A binder for this site on an HPt domain-containing protein from Nitrospirota faces a mixed chemical problem. The target's helices present acidic side chains close to a nonpolar patch of leucine and phenylalanine. Covering nonpolar surface is generally favorable, but taking water away from a carboxylate is costly unless a polar partner replaces it.

Target sequence: MSSAKEEFIAEASDLLEESGRLILEIQDAFQTGPNPDSVNALFRSIHTLKGLSGLFGQQGISDLSHALESLLDGIRLGKIDVSDEVVRFLFNNIDILRSLVEELSKDKDKEQDVTGHLNNIEVFRNSLSGKTKGPELKGVIDESILMVLSEYEEHRLKTLHSTSYCTTQHFAR

Starting minibinder, 77 residues: SDEMMRRQMKLARRLAKRFKRRPGISFREILEESLRELRREGITDFEDLRGFFKILGYLLGFDERFYREADEFIRRQ

The predicted pose of the binder on its target:
């Protein structure tokens, strides 16, 4: 017999497995040219995980997914270059999310403290802002606005990409 | 409830896989086909239908425009 939480865990596991595959595709694209489809698909997988985890009461997973989504949005919008450092960081955070989901399947009532992980993501994003040409002014203005909109309001009403009829692709917002 | 969310999630996962195989499918087709399946499952209450479409929207990667259209669709039923 399954529960709502068990259904969430099954989907979260599938999303995280797919996310791992997509990060490998992004890594491979370093040498064969840009592949924005893989970045968009990864963004969508993490976005789905954030939304579902919120609906199913898994606030730690939702918060971490939200922070990771913000990093992916920066990559999607061309504000963050994909590098070996970024790829390793993405893998590390997918592994953290996998661990949180595994903890949940073993102890459904466990409170999960993600504060350290959230802080690591913020520090990492800040370290990247200093690496692109002219980024201090541009990054501060654009990132501050995006971070306020994306970090503090999971339910934020956005005029999102409903322009595509039932496609799996989303363009930058 | 927990049982309703379980039913919603199981159905939404199944339908999302079906819809993803149809790249030209419209919001209207998604809403109409989903409602038929929801009625077949005995899920007819407004809040339960609304909850289902939130889950389905996340699974399909849709945004707030889908949710607004879903709410309007449900209200006219």
């Amino acid at each position: 017999m399954s529960s709502a939480k068990e259904e969430f865990i099954a989907e979260a596991s599938d999303l995280l497995e797919e996310s791992g595959r997509l990060i490998l595709e992004i890594q491979d694209a370093f040498q064969t040219g840009p592949n924005p489809d893989s970045v968009n698909a990864l963004f969508r997988s993490i976005h789905t995980l954030k939304g579902l985890s919120g609906l199913f009461g898994q606030q730690g997973i939702s918060d971490l997914s939200h922070a990771l989504e913000s990093l992916l949005d920066g990559i999607r919008l061309g504000k963050i270059d994909v590098s070996d450092e970024v790829v390793r960081f993405l893998f590390n955070n997918i592994d953290i999310l996998r661990s949180l989901v595994e903890e949940l399947s073993k102890d459904k009532d466990k409170e999960q403290d993600v504060t350290g992980h959230l802080n690591n993501i913020e520090v990492f994003r800040n370290s990247l802002s200093g690496k692109t040409k002219g980024p201090e002014l541009k990054g501060v203005i654009d990132e501050s606005i995006l971070m306020v909109l994306s970090e503090y309001e999971e339910h934020r009403l956005k005029t999102l990409h409903s322009t595509s009829y039932c496609t799996t692709q989303h363009f930058a917002r | 409830s927990d049982e309703m969310m379980r039913r919603q999630m199981k159905l939404a996962r199944r339908l999302a896989k079906r819809f993803k195989r149809r790249p030209g499918i419209s919001f209207r087709e998604i809403l109409e086909e989903s409602l038929r399946e929801l009625r077949r499952e005995g899920i007819t209450d407004f809040e339960d239908l609304r909850g289902f479409f939130k889950i389905l929207g996340y699974l399909l990667g849709f945004d707030e425009r889908f949710y607004r259209e879903a709410d309007e669709f449900i209200r006219r039923q």

All structures and outcomes here are computed predictions, and none has been confirmed by experiment.

At the start, the binder's first helix meets the target's N-terminal stretch, including Glu7, Glu11 and Asp14, and also reaches target Phe56. Its third helix lies against the target's Glu11, Thr48, Gly51, Leu52, Leu55 and Phe56. Each mutant is made from, and compared with, the template, meaning the best design so far.

## Mutant 1

With F19E/K20P/D63T, predicted affinity decreases, and the template stays. None of these binder positions keeps a contact with the target before or after, yet the binder shifts. Proline at position 20 may disturb the first helix, since it cannot donate a backbone hydrogen bond, but its effect is not isolated.

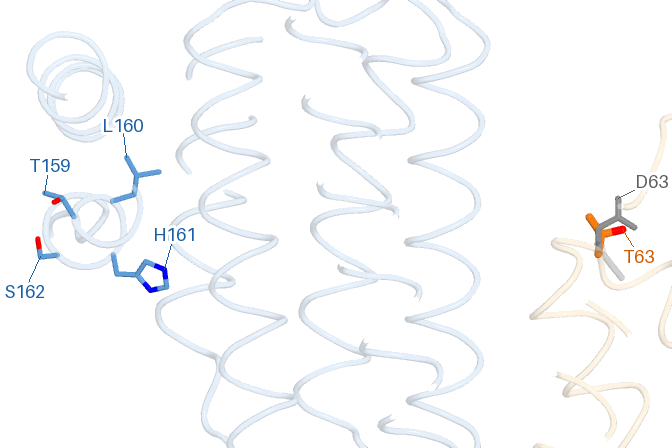
D63T, with the old side chain in gray, the new one in orange, and target Thr159, Leu160, His161 and Ser162 in blue. These views use one predicted model apiece and draw its polar contacts as dashes; the text follows the consensus of the predictions, so the two can differ.

## Mutant 2

R13H/E64R/F66I decreases predicted affinity sharply. In the template, binder Arg13 on the first helix forms salt bridges with target Glu7, Glu11 and Asp14. On the binder's fourth helix, Glu64 only grazes the target and Phe66 makes no lasting contact. The mutant cannot be placed reliably. Lost charge pairing is a plausible cause, though the other edits may contribute.

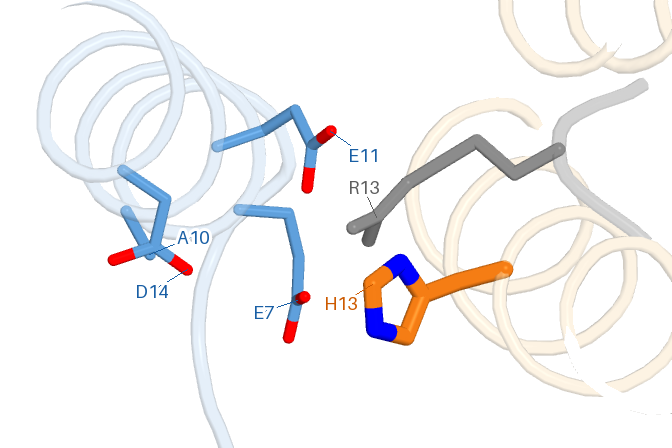
R13H beside target Glu7, Ala10, Glu11 and Asp14.

## Mutant 3

L59I leaves predicted affinity about the same and is not kept. Leu59, on the binder's third helix, rests against target Glu11, whereas isoleucine meets target Leu52 in a shifted pose. A nonpolar side chain of equal size appears to trade one contact for a comparable one.

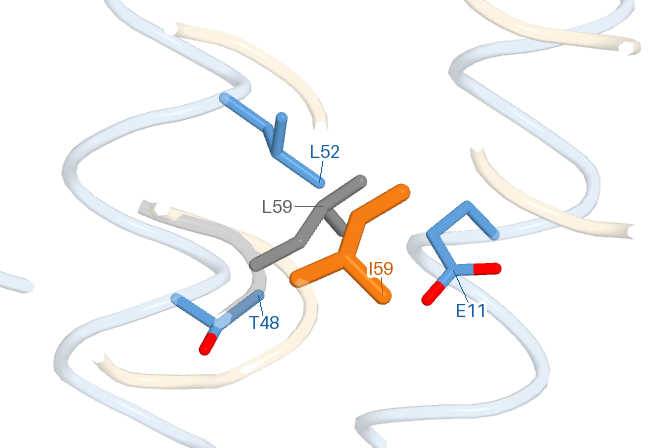
L59I with target Glu11, Thr48 and Leu52.

## Mutant 4

For R13L, predicted affinity decreases. Leucine still touches target Glu11, but the salt bridges to the acidic cluster vanish and the binder moves. Arginine offers both a hydrocarbon stem for packing and a charged tip, and this result suggests that packing alone is an incomplete substitute.

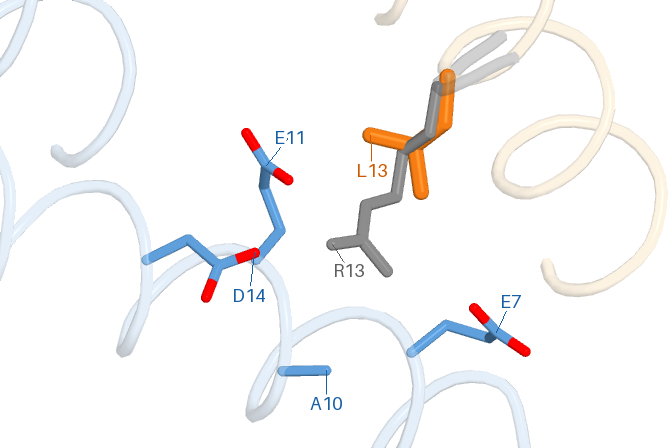
R13L facing target Glu7, Ala10, Glu11 and Asp14.

## Mutant 5

G61H increases predicted affinity, and this mutant becomes the template. Gly61, in the loop after the binder's third helix, has no stable contact with the target. Histidine lies against target Arg44 and hydrogen bonds to target Thr48. As the pose adjusts, binder Tyr58 also gains contact with target His47. The imidazole ring probably helps by extending the interface with a group that can both pack and hydrogen bond.

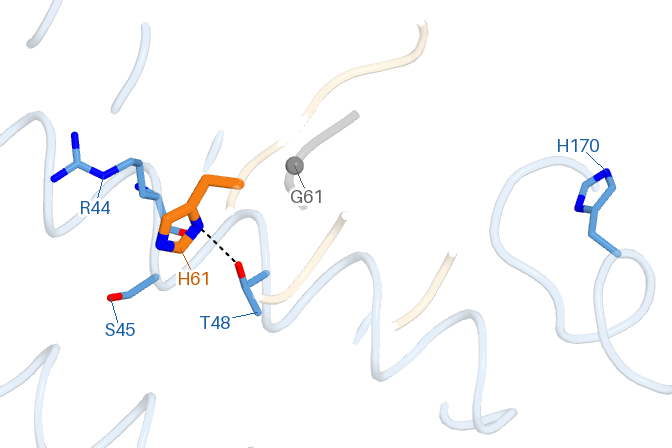
G61H near target Arg44, Ser45, Thr48 and His170.

## Mutant 6

R13Y/Y58F/L59F brings a large decrease in predicted affinity, with no dependable bound arrangement. Position 13 loses the charge that pairs with the target's acids, and position 59 puts a bulkier ring where leucine meets target Glu11. Binder Tyr58, which covers target His47, Gly51, Leu52 and Leu55, keeps its ring but loses its hydroxyl. The three effects cannot be separated.

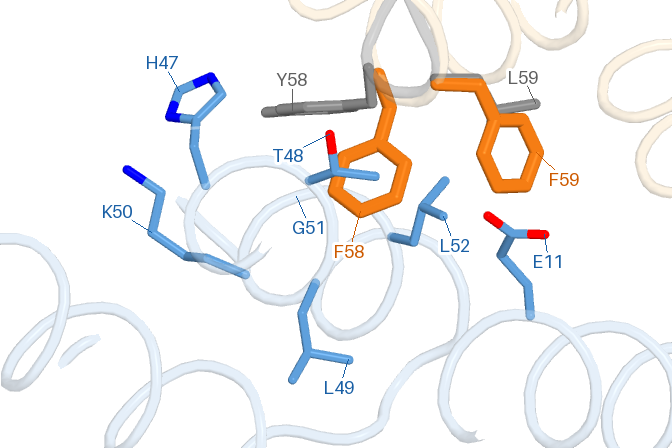
Y58F/L59F overlaid on the template's pose, with target Glu11, His47, Thr48, Gly51 and Leu52.

## Mutant 7

After M9Q/K54Y/L59V, predicted affinity decreases steeply, and the binder's placement becomes uncertain. In the template, Met9 reaches from the first helix to target Glu7, Glu11, Leu52 and Phe56, while binder Lys54 leans on target Leu55. Glutamine is more polar than methionine, tyrosine bulkier than lysine, and valine shorter than leucine, so any of them could spoil the packing.

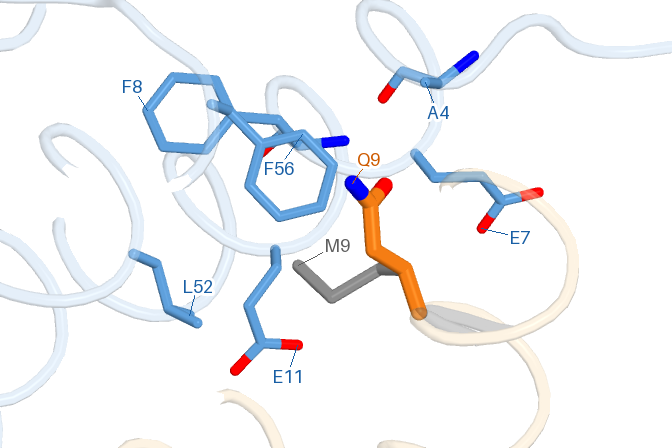
M9Q on the template's pose, among target Glu7, Phe8, Glu11, Leu52 and Phe56.

## Mutant 8

M9K alone greatly decreases predicted affinity. A positive charge might seem suited to target Glu7 and Glu11, but methionine also touches the target's nonpolar Leu52 and Phe56. No convincing complex emerges with lysine. The likely reading is that this position is partly buried, where a flexible, uncharged chain fits and an ammonium group pays heavily for losing water.

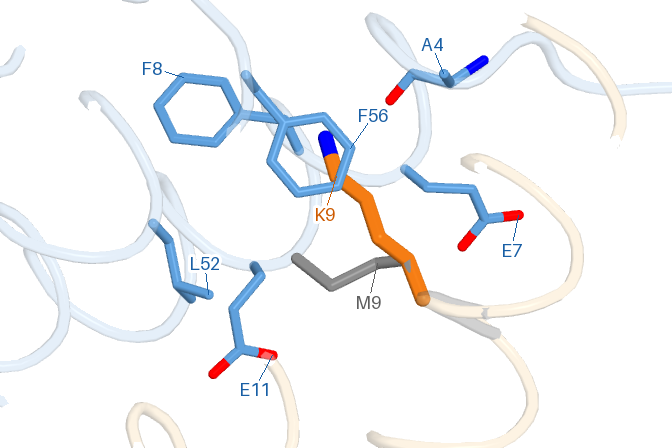
M9K on the template's pose, with target Glu7, Glu11, Leu52 and Phe56.

## Mutant 9

With K10N/R13L/L59D, predicted affinity decreases markedly, leaving no trustworthy pose. The binder loses Lys10, which lies against target Glu7, along with the charge of Arg13. It also gains a carboxylate where Leu59 meets target Glu11. All three edits make the binder more negative opposite an acidic surface, which may explain why the loss exceeds that seen earlier with R13L alone.

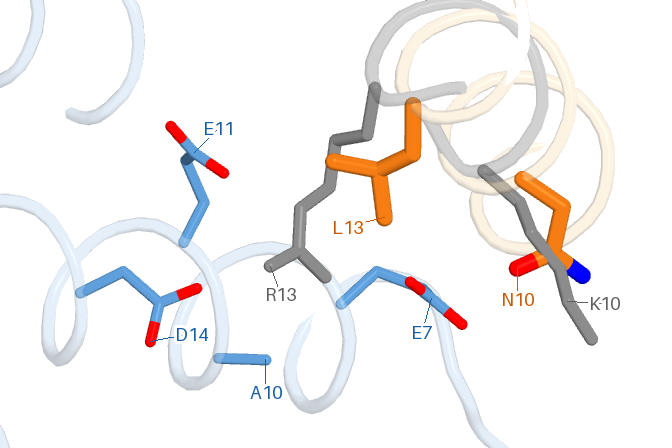
K10N/R13L overlaid on the template's pose, opposite target Glu7, Ala10, Glu11 and Asp14.

## Mutant 10

R6T/Y58E/H61E decreases predicted affinity. On the binder's first helix, Thr6 hydrogen bonds to the backbone of target Ala4, where arginine uses that of Ser2. Binder Glu58 keeps the backbone hydrogen bond to target Thr48 but loses tyrosine's contacts with His47 and Leu55. Binder Glu61 forms a salt bridge with target Arg44 and gives up the hydrogen bond to Thr48.

In the shifted pose, binder Lys10 and Leu59 also reach target Ser2 and Leu52, respectively. The new interactions apparently fail to repay the losses, though no single edit can be blamed.

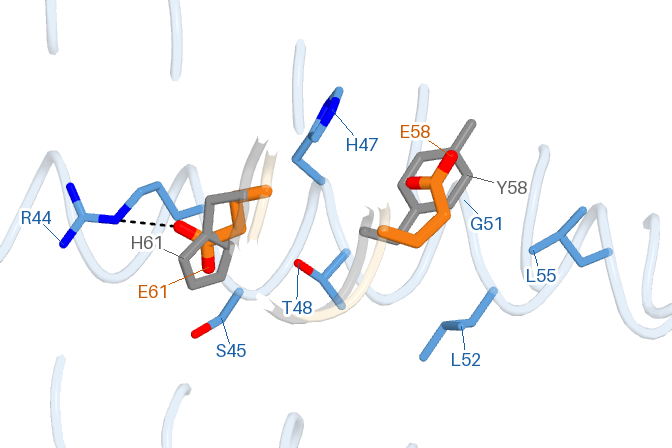
Y58E/H61E with target Arg44, His47, Thr48, Gly51, Leu52 and Leu55.

## Mutant 11

Under E69D, predicted affinity is essentially unchanged, and so the template stays. The pose moves, but neither side chain at this site on the binder's fourth helix holds on to the target. Shortening it while preserving its charge seems to matter little.

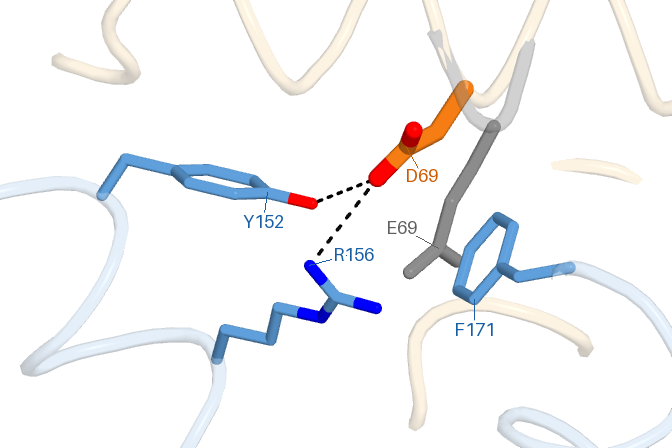
E69D, with the template overlaid on the new pose and target Tyr152, Arg156 and Phe171 drawn.

## Mutant 12

K10Y makes no appreciable difference to predicted affinity and is not carried forward. Lysine and tyrosine both rest against target Glu7, although the binder shifts. Lys10 forms no salt bridge there in the template, which may be why its charge is dispensable.

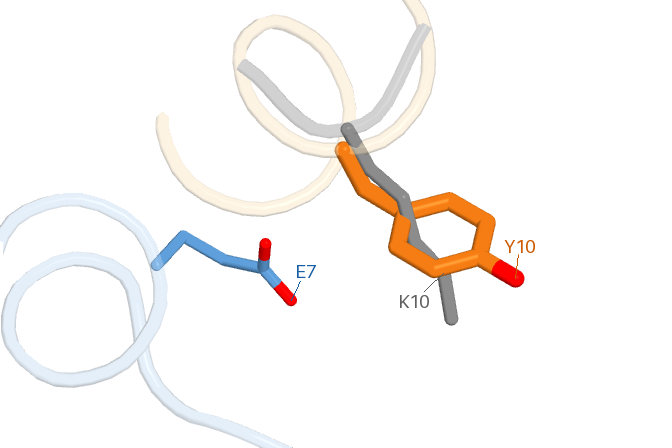
K10Y next to target Glu7.

## Mutant 13

M5L/R13Y/L59I causes a severe decrease in predicted affinity, and the complex is no longer well defined. Binder Met5, on the first helix, ordinarily touches target Phe56. Since L59I alone is neutral on the earlier template, suspicion falls on the lost Arg13 salt bridges, but branching at position 5, or the combination, could also matter.

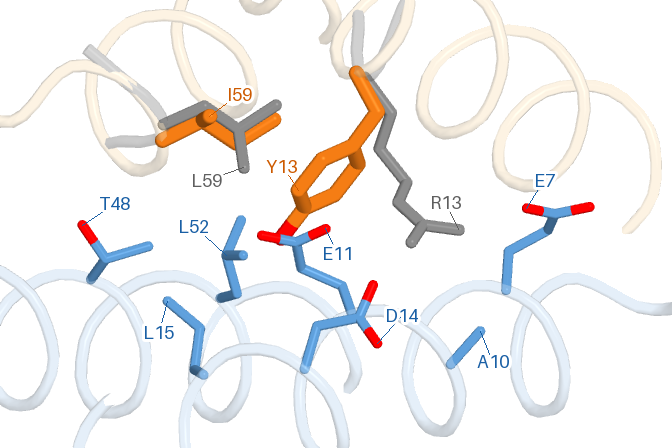
R13Y/L59I on the template's pose, with target Glu7, Glu11, Asp14, Thr48 and Leu52.

## Mutant 14

With L59H, predicted affinity decreases strongly. Leucine's contact is with target Glu11, to which histidine could in principle hydrogen bond, yet the mutant finds no reliable position. Taken with the tolerance for isoleucine, this suggests that the space suits an aliphatic side chain better than a flat, polar ring.

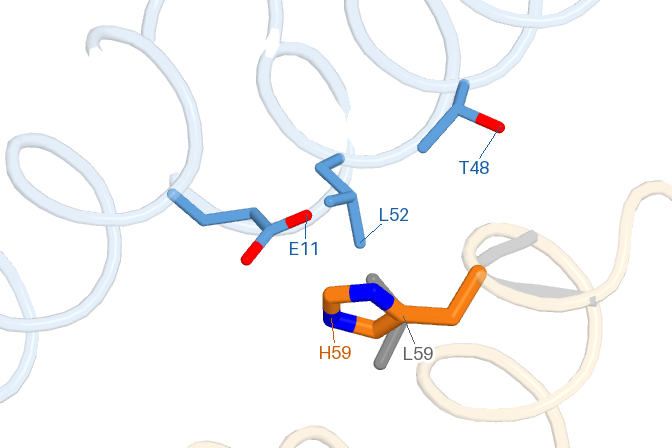
L59H overlaid on the template's pose, near target Glu11, Thr48 and Leu52.

## Mutant 15

M9Y produces a large decrease in predicted affinity. Methionine fits between the target's Glu7 and Glu11 and its Leu52 and Phe56, while the mutant's pose is too uncertain to assign contacts. A rigid, broad ring probably cannot follow the same space. Alongside M9K, this implies that shape matters here as well as polarity.

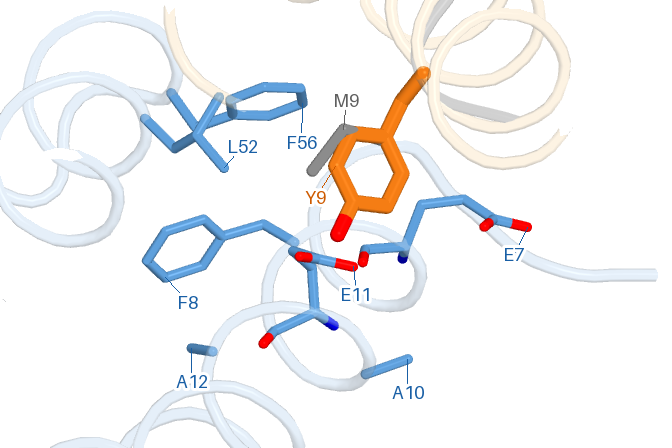
M9Y on the template's pose, among target Glu7, Phe8, Glu11, Leu52 and Phe56.

## Mutant 16

With L49W/F66Q/E69D, predicted affinity increases, and all three edits enter the template. Binder position 49 lies on the third helix, and positions 66 and 69 on the fourth. None has a persistent target contact before or after, so contacts do not explain the gain. The pose shifts, perhaps through altered packing within the binder. E69D is neutral alone, but neither of the other edits can be singled out.

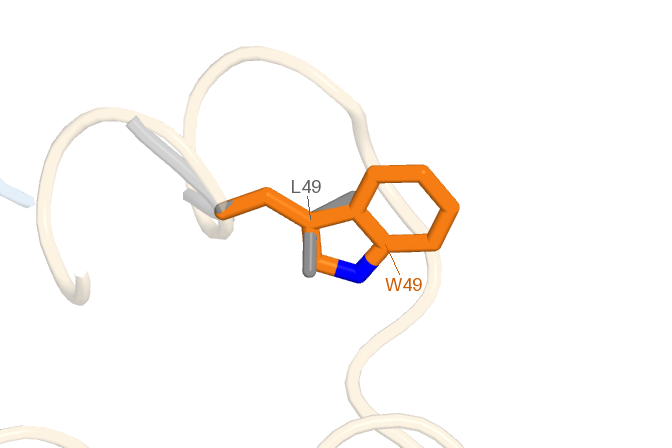
L49W, with the previous template overlaid on the new pose and no target residue near enough to draw.

## Mutant 17

S1H/D2M/H61L decreases predicted affinity by a wide margin, and no credible pose remains. At the binder's N-terminus, Ser1 has no regular target partner and Asp2 only brushes target Ser3 and Ala4. Leucine's side chain cannot reproduce the hydrogen bond from binder His61 to target Thr48. That is a reasonable explanation, although the terminal edits are not ruled out.

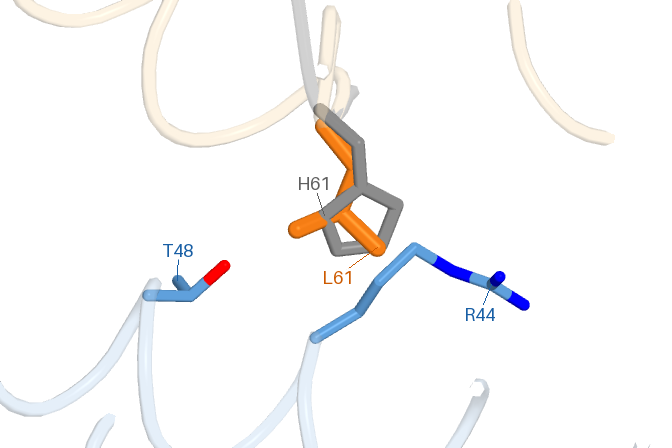
H61L on the template's pose, beside target Arg44 and Thr48.

## Mutant 18

R13H on its own decreases predicted affinity and is not kept. In a shifted pose, histidine hydrogen bonds to target Glu11, but the salt bridges with Glu7, Glu11 and Asp14 are gone. Being shorter than arginine and mostly uncharged at neutral pH, it seems unable to serve the whole cluster.

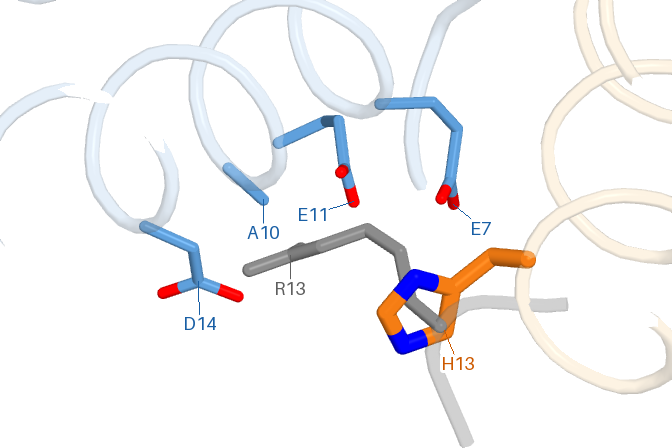
R13H opposite target Glu7, Ala10, Glu11 and Asp14.

## What the target wants

The best design overall carries L49W/G61H/F66Q/E69D, and its predicted affinity is far higher than that of the start, with a confidently modelled interface.

Final sequence: SDEMMRRQMKLARRLAKRFKRRPGISFREILEESLRELRREGITDFEDWRGFFKILGYLLHFDERQYRDADEFIRRQ

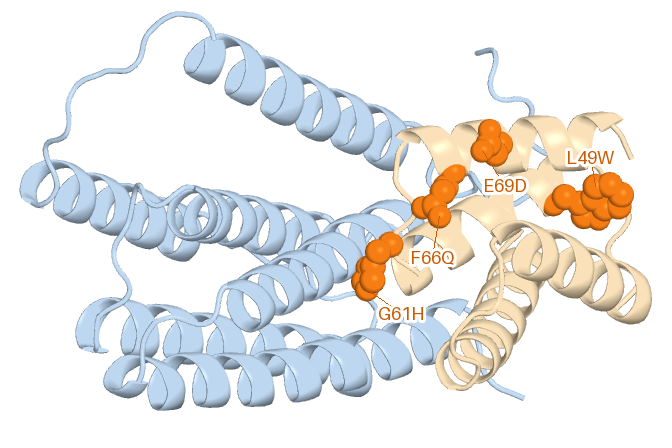
The final complex, with the target in pale blue, the binder in pale orange, and side chains that differ from the start as orange spheres.

The predictions favor a long, positive side chain at binder position 13, where arginine spans target Glu7, Glu11 and Asp14. They favor flexible, nonpolar methionine at position 9, between the target's glutamates and Phe56, and leucine or isoleucine at position 59. At binder position 61 they favor histidine, which packs against target Arg44 and hydrogen bonds to Thr48. Each of these preferences has support from a single edit.

Binder Tyr58 covers the target surface from His47 to Leu55, Met5 and Ile55 meet target Phe56, Lys54 meets target Leu55, and Arg6 holds the target's N-terminus. Keeping them is consistent with the predictions, though none is edited alone. Binder position 10 accepts tyrosine and position 69 aspartate, while Trp49 and Gln66 are supported only as part of a set.

The predictions argue against removing the charge at position 13, placing lysine or a bulky ring at position 9, or placing a polar ring at position 59. An acidic neighbor does not always call for a polar partner: here the favored binder pairs charge at the acidic cluster and stays nonpolar where that cluster meets the hydrophobic patch.